# A nanobody against a clostridial Se/S carrier-like protein

Our target is a putative Se/S carrier protein-like domain-containing protein from Clostridia, or possibly one domain of it: MEKYYLITFENSSGAMKTERYLKAQNFRLAVMPTPTYITKSCGISIRVEEEQGEKVKQLLERGETIYKNLYKKEENEMRKIL

Our starting nanobody is: QVQLQESGGGLVQAGGSLRLSCAASGRTDSITLMAWFRQTPGKEREFVAAIELKSGDTLYADSVKGRLTISRGNAKNTVSLQMNVLKPDDTAVYYCAAMASDEKGSDFYWGQGTQVTVSS

A model of the two together, with the target as the first chain:
């Protein structure tokens, strides 16, 4: 099972703004459907691979762009980090 | 619920074009975003493009930028995907998707898919 980071959003506008911001910061990212067990969030999310995880975490902690939560996927488990 | 119907798939020669369409029906008032994904056998479903219906803002996967264009259709809650300069690697089942929001969160709905086959 792959390990990655997942950014979730309140709404699609937030997802689009953050996608543009992270691409401008040279992140490699993928848009994906939000897993169904993550409720109360926008149905699209941004996946960032594990090697970029600490950089994206710090960027979000500094408030450089909008988001709802940051999760880390490990094996069969999705753990909320932010 | 929301139901999605894709159309426009088929067989096309490399370098050719296709236009896919998707119409949403049912409880469509809460749809905020519509999107296209695609899938080849043995692979995960891959994001292609999305459009926010109210603003017209779009997102594209890097692999399709400049070749595929998502736009809102003439009818409400309808989107299309214009596919130009098609390559064999674009062969896939293309799925329409819609995101509908309500007080309990966002629901993500899928169509049945339409096959696109690009031959050399």
């Amino acid at each position: 099972m792959e390990k990655y980071y997942l950014i979730t959003f309140e709404n699609s506008s937030g997802a689009m703004k953050t996608e543009r911001y992270l691409k401008a910061q040279n992140f490699r990212l993928a848009v994906m459907p939000t897993p169904t067990y993550i409720t109360k969030s926008c149905g699209i999310s941004i996946r960032v691979e594990e090697e970029q995880g600490e950089k994206v975490k710090q960027l979000l902690e500094r408030g450089e762009t909008i988001y709802k939560n940051l999760y880390k996927k490990e094996e069969n488990e999705m753990r909320k980090i932010l | 619920q929301v139901q999605l119907q894709e159309s426009g798939g088929g067989l096309v020669q490399a370098g050719g074009s296709l236009r896919l369409s998707c119409a949403a029906s049912g409880r469509t008032d809460s749809i905020t975003l519509m999107a296209w994904f695609r899938q080849t056998p043995g692979k995960e479903r891959e994001f292609v493009a999305a459009i926010e219906l109210k603003s017209g803002d779009t997102l594209y996967a890097d692999s399709v930028k400049g070749r595929l264009t998502i736009s809102r259709g003439n009818a409400k809650n309808t989107v299309s995907l214009q596919m130009n300069v098609l390559k064999p690697d674009d062969t896939a089942v293309y799925y329409c998707a819609a995101m509908a929001s309500d007080e309990k969160g966002s629901d993500f709905y899928w169509g049945q898919g339409t096959q696109v086959t690009v031959s050399s």

Numbering is sequential along each chain, without an antibody scheme. Every structure and binding effect here is computed, and none has been tested experimentally.

The site has two neighboring parts. On a helical face, target Ser12, Ser13, Met16, Glu19, Arg20 and Lys23 meet the binder's CDR2 and nearby framework. Alongside, strand residues Val31, Pro33 and Ile44 and the loop from Thr34 to Gly43 face CDR3 and the framework aromatics. Each variant is built on the best design so far, the incumbent, and compared with it.

## CDR1 and CDR3 around target Ser12, Gly43 and Ile44

We begin in CDR1 with leucine 33 to asparagine, and the prediction is greatly impaired binding. Binder Leu33 rests against target Ser12 and Ile44, whereas the variant cannot be placed on the target with confidence. A reasonable inference is that this spot suits an aliphatic side chain better than an amide. We keep leucine.

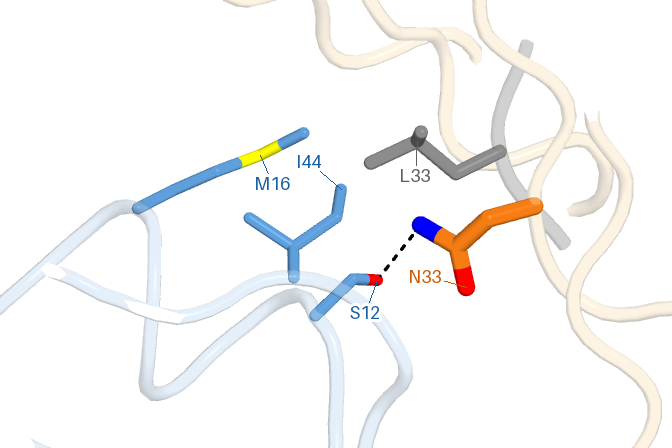
Leucine 33 to asparagine, with the old side chain gray, the new one orange, and target Ser12, Met16 and Ile44 blue. The close-ups each come from a single predicted structure, whose polar contacts are dashed; a bond that most other predictions lack is treated as absent in the text.

The variant combining leucine 33 to aspartate with phenylalanine 108 to tyrosine, in CDR3, behaves as a compromised binder in the model. Asp33 keeps target Ser12 but loses Ile44. Tyr108 hydrogen-bonds to the target's Thr34 backbone and stays against Gly43, but gives up Pro33 and Ile44. Lost nonpolar packing may explain the decline, though we cannot divide the blame. Neither edit stays.

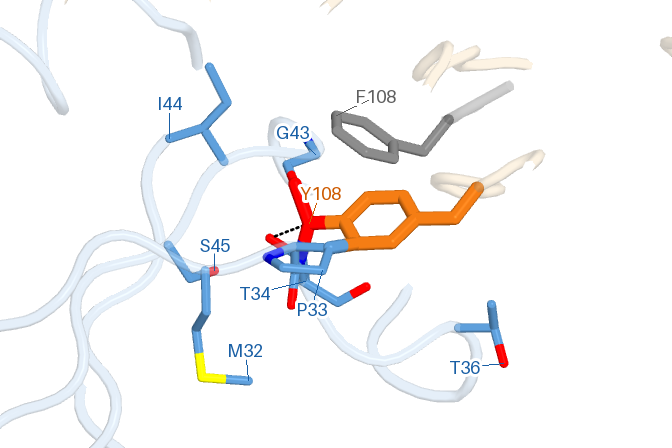
Phenylalanine 108 to tyrosine, with target Pro33, Thr34, Gly43 and Ile44.

Now compare threonine 32 to serine, in CDR1, plus glycine 105 to leucine, in CDR3, with the incumbent: the computed outcome is flat. Position 32 loses a glancing contact with target Ser12, and position 105 brushes Ser41 in place of Lys40. Binder Leu59 and Ser106 gain contacts without evident benefit, so the starting design stands.

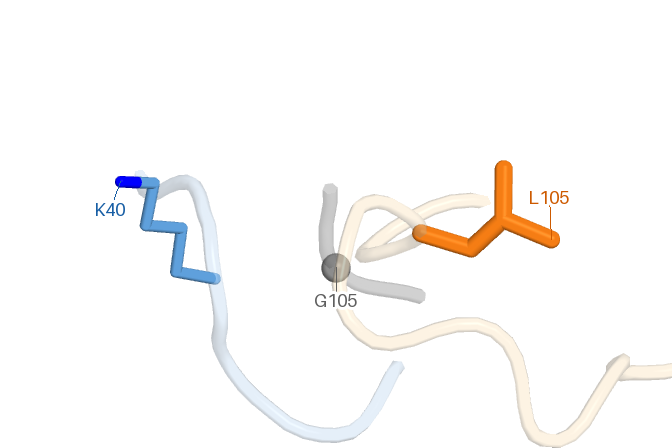
Glycine 105 to leucine, with target Lys40.

Introduced into CDR3, methionine 99 to tryptophan produces a predicted gain in binding. Methionine lies against target Ser12, Cys42 and Gly43, while tryptophan covers Ser41, Cys42 and Gly43. Binder Glu52 also settles against target Ser13. The broad ring may fit this stretch of loop better than methionine does, and this variant becomes the incumbent.

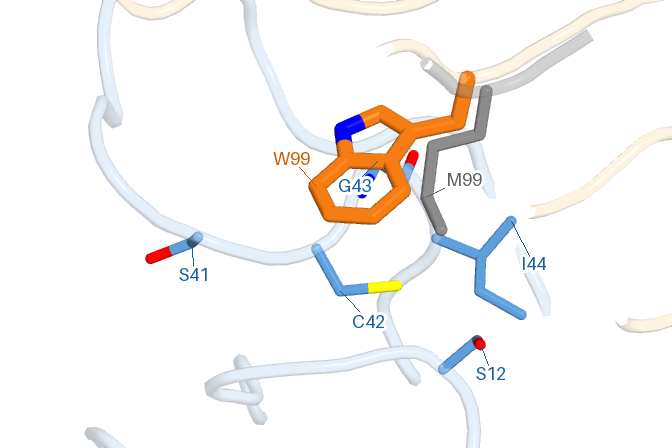
Methionine 99 to tryptophan, with target Ser12, Ser41, Cys42 and Gly43.

Next come threonine 32 to aspartate, tryptophan 99 to serine and glutamate 103 to serine, together predicted to bind more tightly than the incumbent. Ser99 exchanges the ring's packing for a hydrogen bond to the backbone of target Gly43, and binder Glu52 bonds to the backbone of Ser13. Asp32 only grazes target Ser12, and position 103 in CDR3 has no stable contact either way. A small hydroxyl may suit the accessible backbone of a glycine, but no edit is isolated here. All three carry forward.

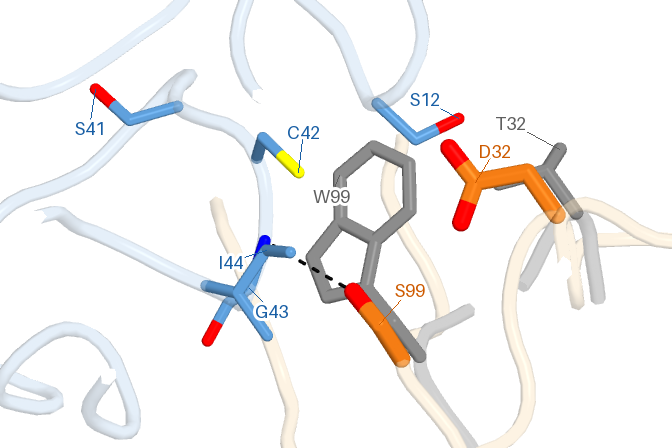
Tryptophan 99 to serine and threonine 32 to aspartate, with target Ser12, Ser41, Cys42 and Gly43.

## CDR2 on the helical face

Adding leucine 59 to glutamine, in CDR2, and serine 103 to asparagine is expected to make binding much weaker. Binder Leu59 leans on target Glu19. Glutamine keeps that contact, adds a hydrogen bond to it and reaches Met16, while position 103 stays uninvolved. These contacts do not explain the loss, and both edits are dropped.

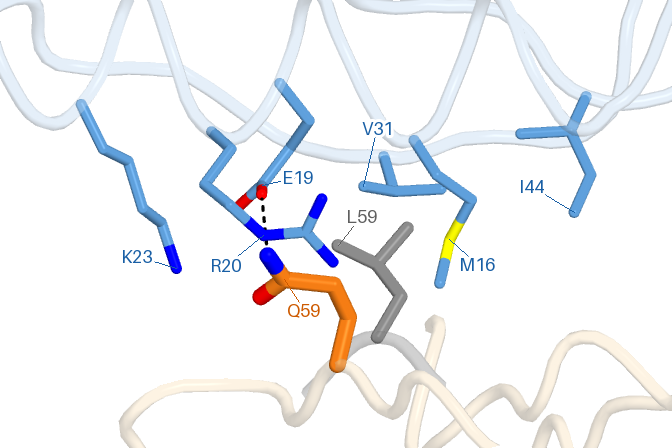
Leucine 59 to glutamine, with target Met16, Glu19, Arg20 and Val31.

For leucine 59 to histidine alone, the model returns impaired binding. Histidine touches target Met16 and hydrogen-bonds to Glu19, but the nanobody shifts, and its Glu52 loses the bonds to target Ser12 and Ser13. The new bond may come at the expense of the surrounding fit. Leucine stays.

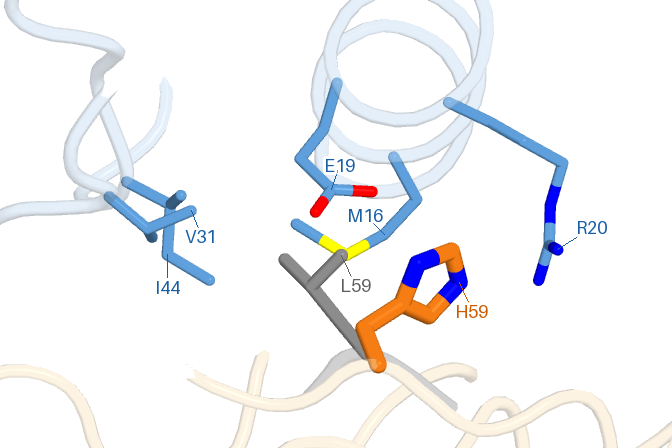
Leucine 59 to histidine, with target Met16, Glu19 and Val31.

The variant with aspartate 32 to glutamate, aspartate 57 to arginine and leucine 59 to tryptophan is modeled as a severely compromised binder. Asp57, in CDR2, contacts target Met16 and forms a salt bridge with Arg20. Arginine does neither, perhaps repelled by the like charge. Trp59 lies against target Met16 and Glu19, but Glu32 makes no lasting contact and binder Glu52 lets go of Ser13. Several causes are possible, and the incumbent holds.

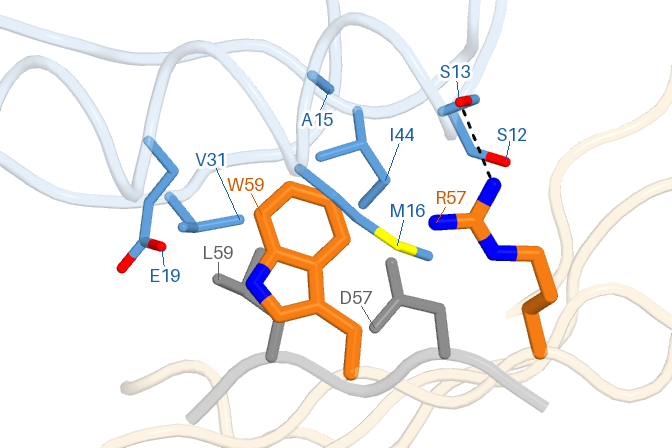
Leucine 59 to tryptophan and aspartate 57 to arginine, with target Ser13, Met16 and Glu19.

## CDR3 along the target loop

Against the incumbent, lysine 104 to tyrosine computes as flat for binding. Either side chain merely skims target Lys40, which may be why removing a positive charge near it matters so little. We keep lysine.

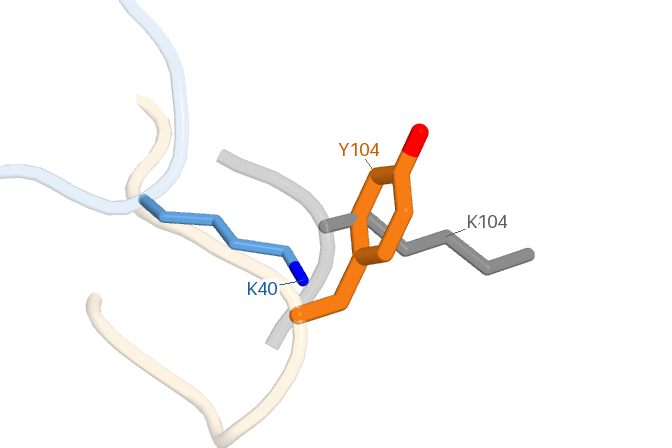
Lysine 104 to tyrosine, with target Lys40.

Introduced together, alanine 100 to valine and phenylalanine 108 to leucine produce a gain in predicted binding. Leu108 preserves the packing against target Pro33, Gly43 and Ile44, and position 100 has no steady partner before or after. The new contacts appear nearby: binder Ser106 meets target Thr34 and hydrogen-bonds to the Ile38 backbone, and binder Asp107 meets Thr36. Either edit, or both, may help CDR3 settle along the loop. This is our new incumbent.

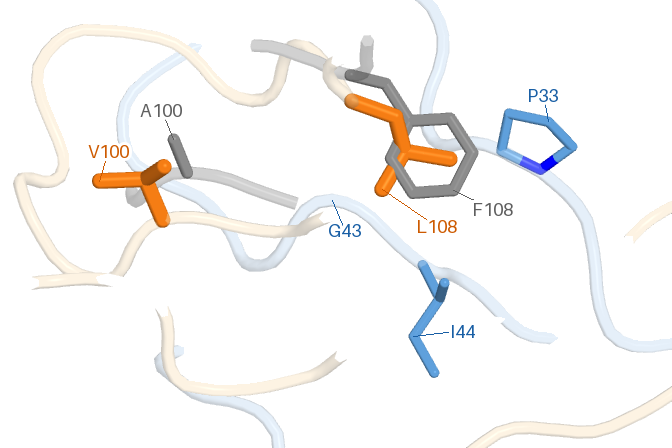
Phenylalanine 108 to leucine and alanine 100 to valine, with target Pro33, Gly43 and Ile44.

## Across the helix and the loop

Consider glutamate 52 to aspartate with aspartate 57 to asparagine: by prediction, probably indistinguishable from the incumbent. The shorter Asp52 still bonds to target Ser12 and touches Met16, but loses Ser13. Asn57 gives up the Arg20 salt bridge, while binder Leu59 gains target Val31. The lost contacts seem dispensable or compensated, and the incumbent remains.

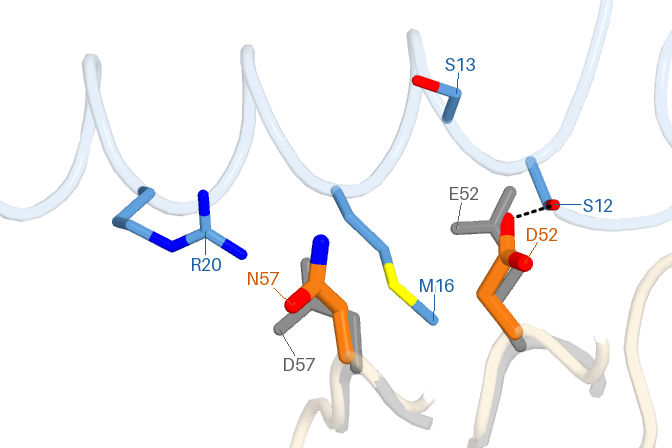
Glutamate 52 to aspartate and aspartate 57 to asparagine, with target Ser12, Ser13, Met16 and Arg20.

Adding aspartate 32 to asparagine, serine 99 to tyrosine and aspartate 107 to histidine is expected to weaken binding greatly. Tyr99 lies against target Gly43 without serine's hydrogen bond, His107 leaves Thr36, and Asn32 no longer grazes Ser12. Binder Glu52 also loses target Ser13, and Asp57 its salt bridge. Bulk at 99 is an incomplete explanation, since tryptophan helps in an earlier background. None of these edits stays.

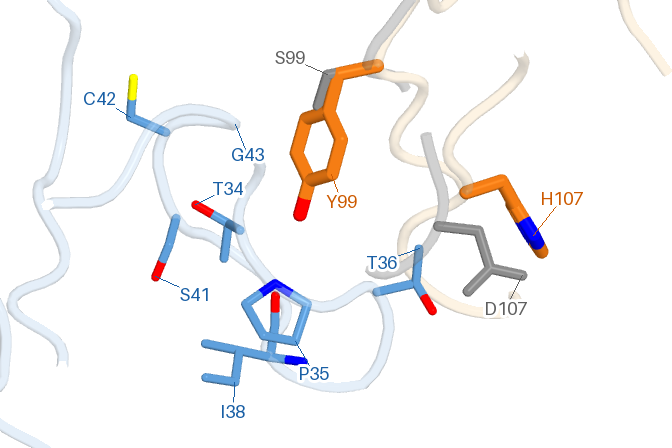
Serine 99 to tyrosine and aspartate 107 to histidine, with the old binder laid onto the new pose beside target Thr36, Cys42 and Gly43.

For glutamate 52 to aspartate, serine 99 to asparagine and leucine 108 to glutamine, the model gives impaired binding. Asp52 again loses target Ser13, while Asn99 keeps the Gly43 backbone bond and adds Cys42. Gln108 also bonds to Gly43 but abandons Pro33 and Ile44, and binder Ser106 and Asp107 lose their hold on target Thr34, Ile38 and Thr36. An amide facing a nonpolar patch is a plausible cause, though untested alone. We retain the incumbent.

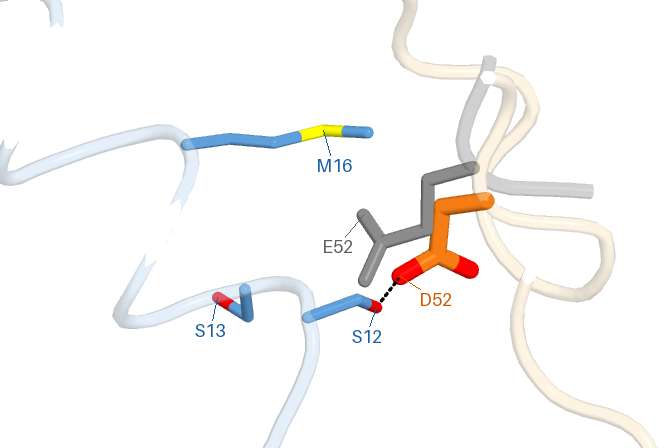
Glutamate 52 to aspartate, with target Ser12, Ser13 and Met16.

The leucine 108 to methionine variant is modeled as equivalent to the incumbent. Methionine keeps target Gly43 but loses Pro33 and Ile44. Binder Ser106 and Asp107 shed some packing, while framework Phe37 gains target Met32. So those losses can apparently be tolerated, at least with a nonpolar replacement. Leucine stays.

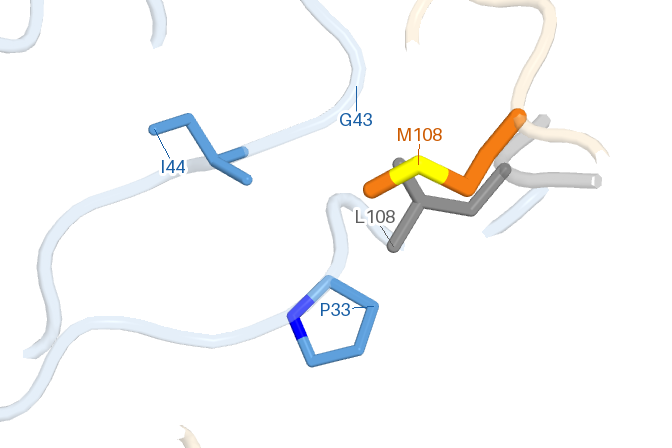
Leucine 108 to methionine, with target Pro33, Gly43 and Ile44.

## CDR1 and its neighboring loops

Set serine 30 to glycine plus aspartate 57 to asparagine against the incumbent, and the computed outcome is flat. Position 30, in CDR1, has no stable target contact in either form. Asn57 trades the salt bridge with target Arg20 for a faint touch on Met16, again suggesting that this bridge contributes little. Neither edit is adopted.

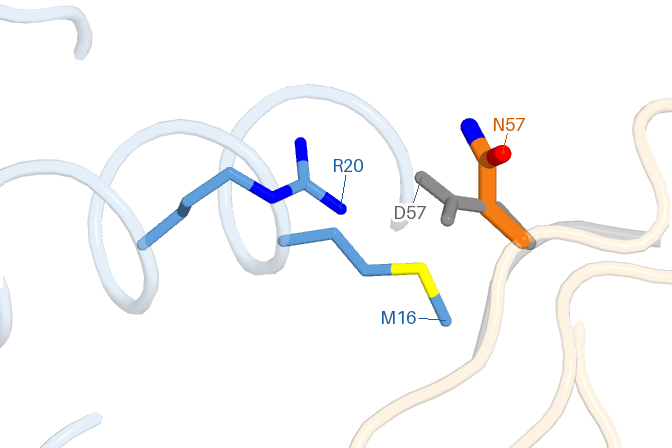
Aspartate 57 to asparagine, with target Met16 and Arg20.

Introduced into the incumbent, leucine 33 to tyrosine, serine 106 to aspartate and leucine 108 to proline produce a large predicted loss. Tyr33 retains target Ser12 and Ile44 and adds Cys42. However, Asp106 releases target Thr34, Ile38 and Ser41, Pro108 scarcely reaches Gly43, and binder Ser99 loses its backbone bond. That points toward a disrupted CDR3, without clearing the tyrosine. All three are discarded.

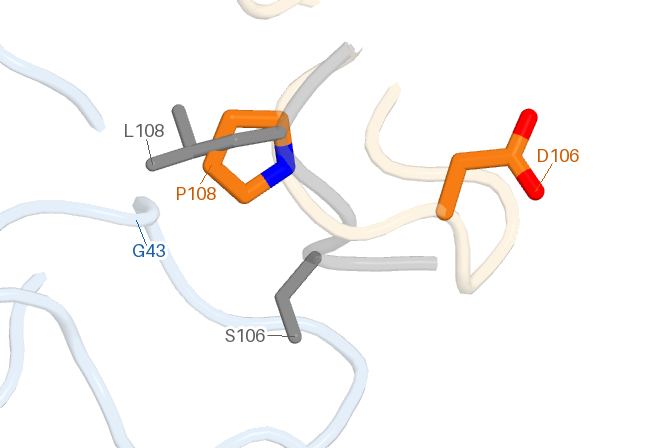
Serine 106 to aspartate and leucine 108 to proline, with the old binder laid onto the new pose beside target Gly43.

Take leucine 33 to aspartate with aspartate 57 to proline: by prediction, probably far looser than the incumbent. The original residues supply packing against target Ser12 and Ile44 and the bridge to Arg20. The variant has no reliable placement, so we cannot read its contacts. A charge beside Ile44 may be costly, and proline may distort CDR2. The incumbent stands.

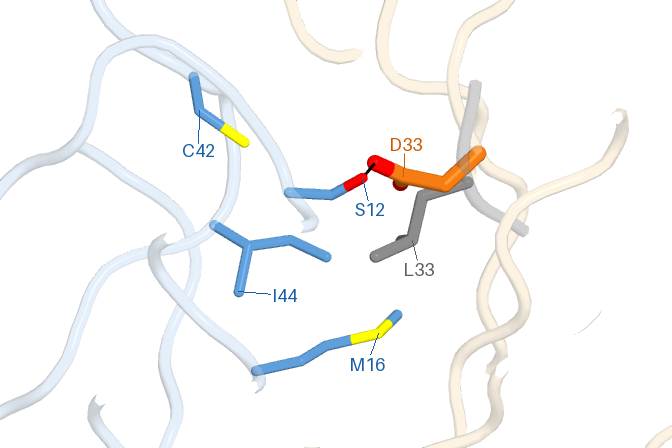
Leucine 33 to aspartate, with target Ser12, Met16, Cys42 and Ile44.

## The whole interface

The best design overall is: QVQLQESGGGLVQAGGSLRLSCAASGRTDSIDLMAWFRQTPGKEREFVAAIELKSGDTLYADSVKGRLTISRGNAKNTVSLQMNVLKPDDTAVYYCAASVSDSKGSDLYWGQGTQVTVSS

It carries threonine 32 to aspartate, methionine 99 to serine, alanine 100 to valine, glutamate 103 to serine and phenylalanine 108 to leucine. Its interface is confidently modeled, and its predicted binding is far better than that of the starting design.

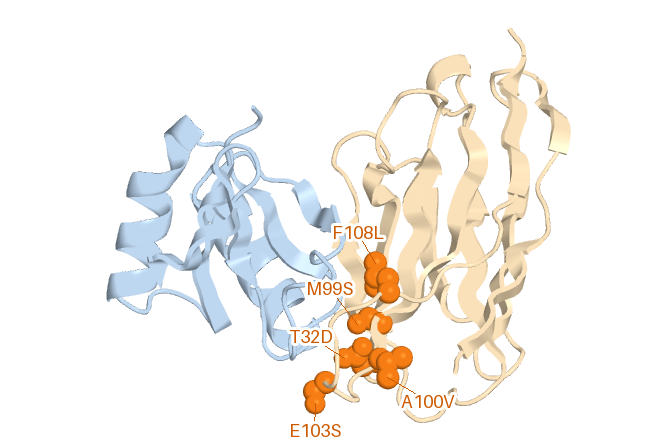
The final complex, with the target pale blue, the binder pale orange and side chains that differ from the start as orange spheres.

So what does this target want? The predictions favor a nonpolar center: binder Leu33 against target Ser12 and Ile44, leucine or methionine at 108 near Gly43, and the unedited framework residues Phe37, Phe47 and Trp110 over Val31 and Pro33. Along the target loop, the favored design uses small hydroxyl side chains, Ser99 and Ser106, to bond to the backbone of Gly43 and Ile38, although neither serine is tested alone.

On the helical face, the predictions favor binder Leu59 against target Met16 and Glu19, and accept either acid at 52 for the bond to Ser12. Position 57 can be aspartate or asparagine, while the variants carrying arginine or proline there fare badly, as does the one with proline at 108. Above all, the predictions argue against polar replacements for the leucines at 33, 59 and 108, even where they offer a new hydrogen bond.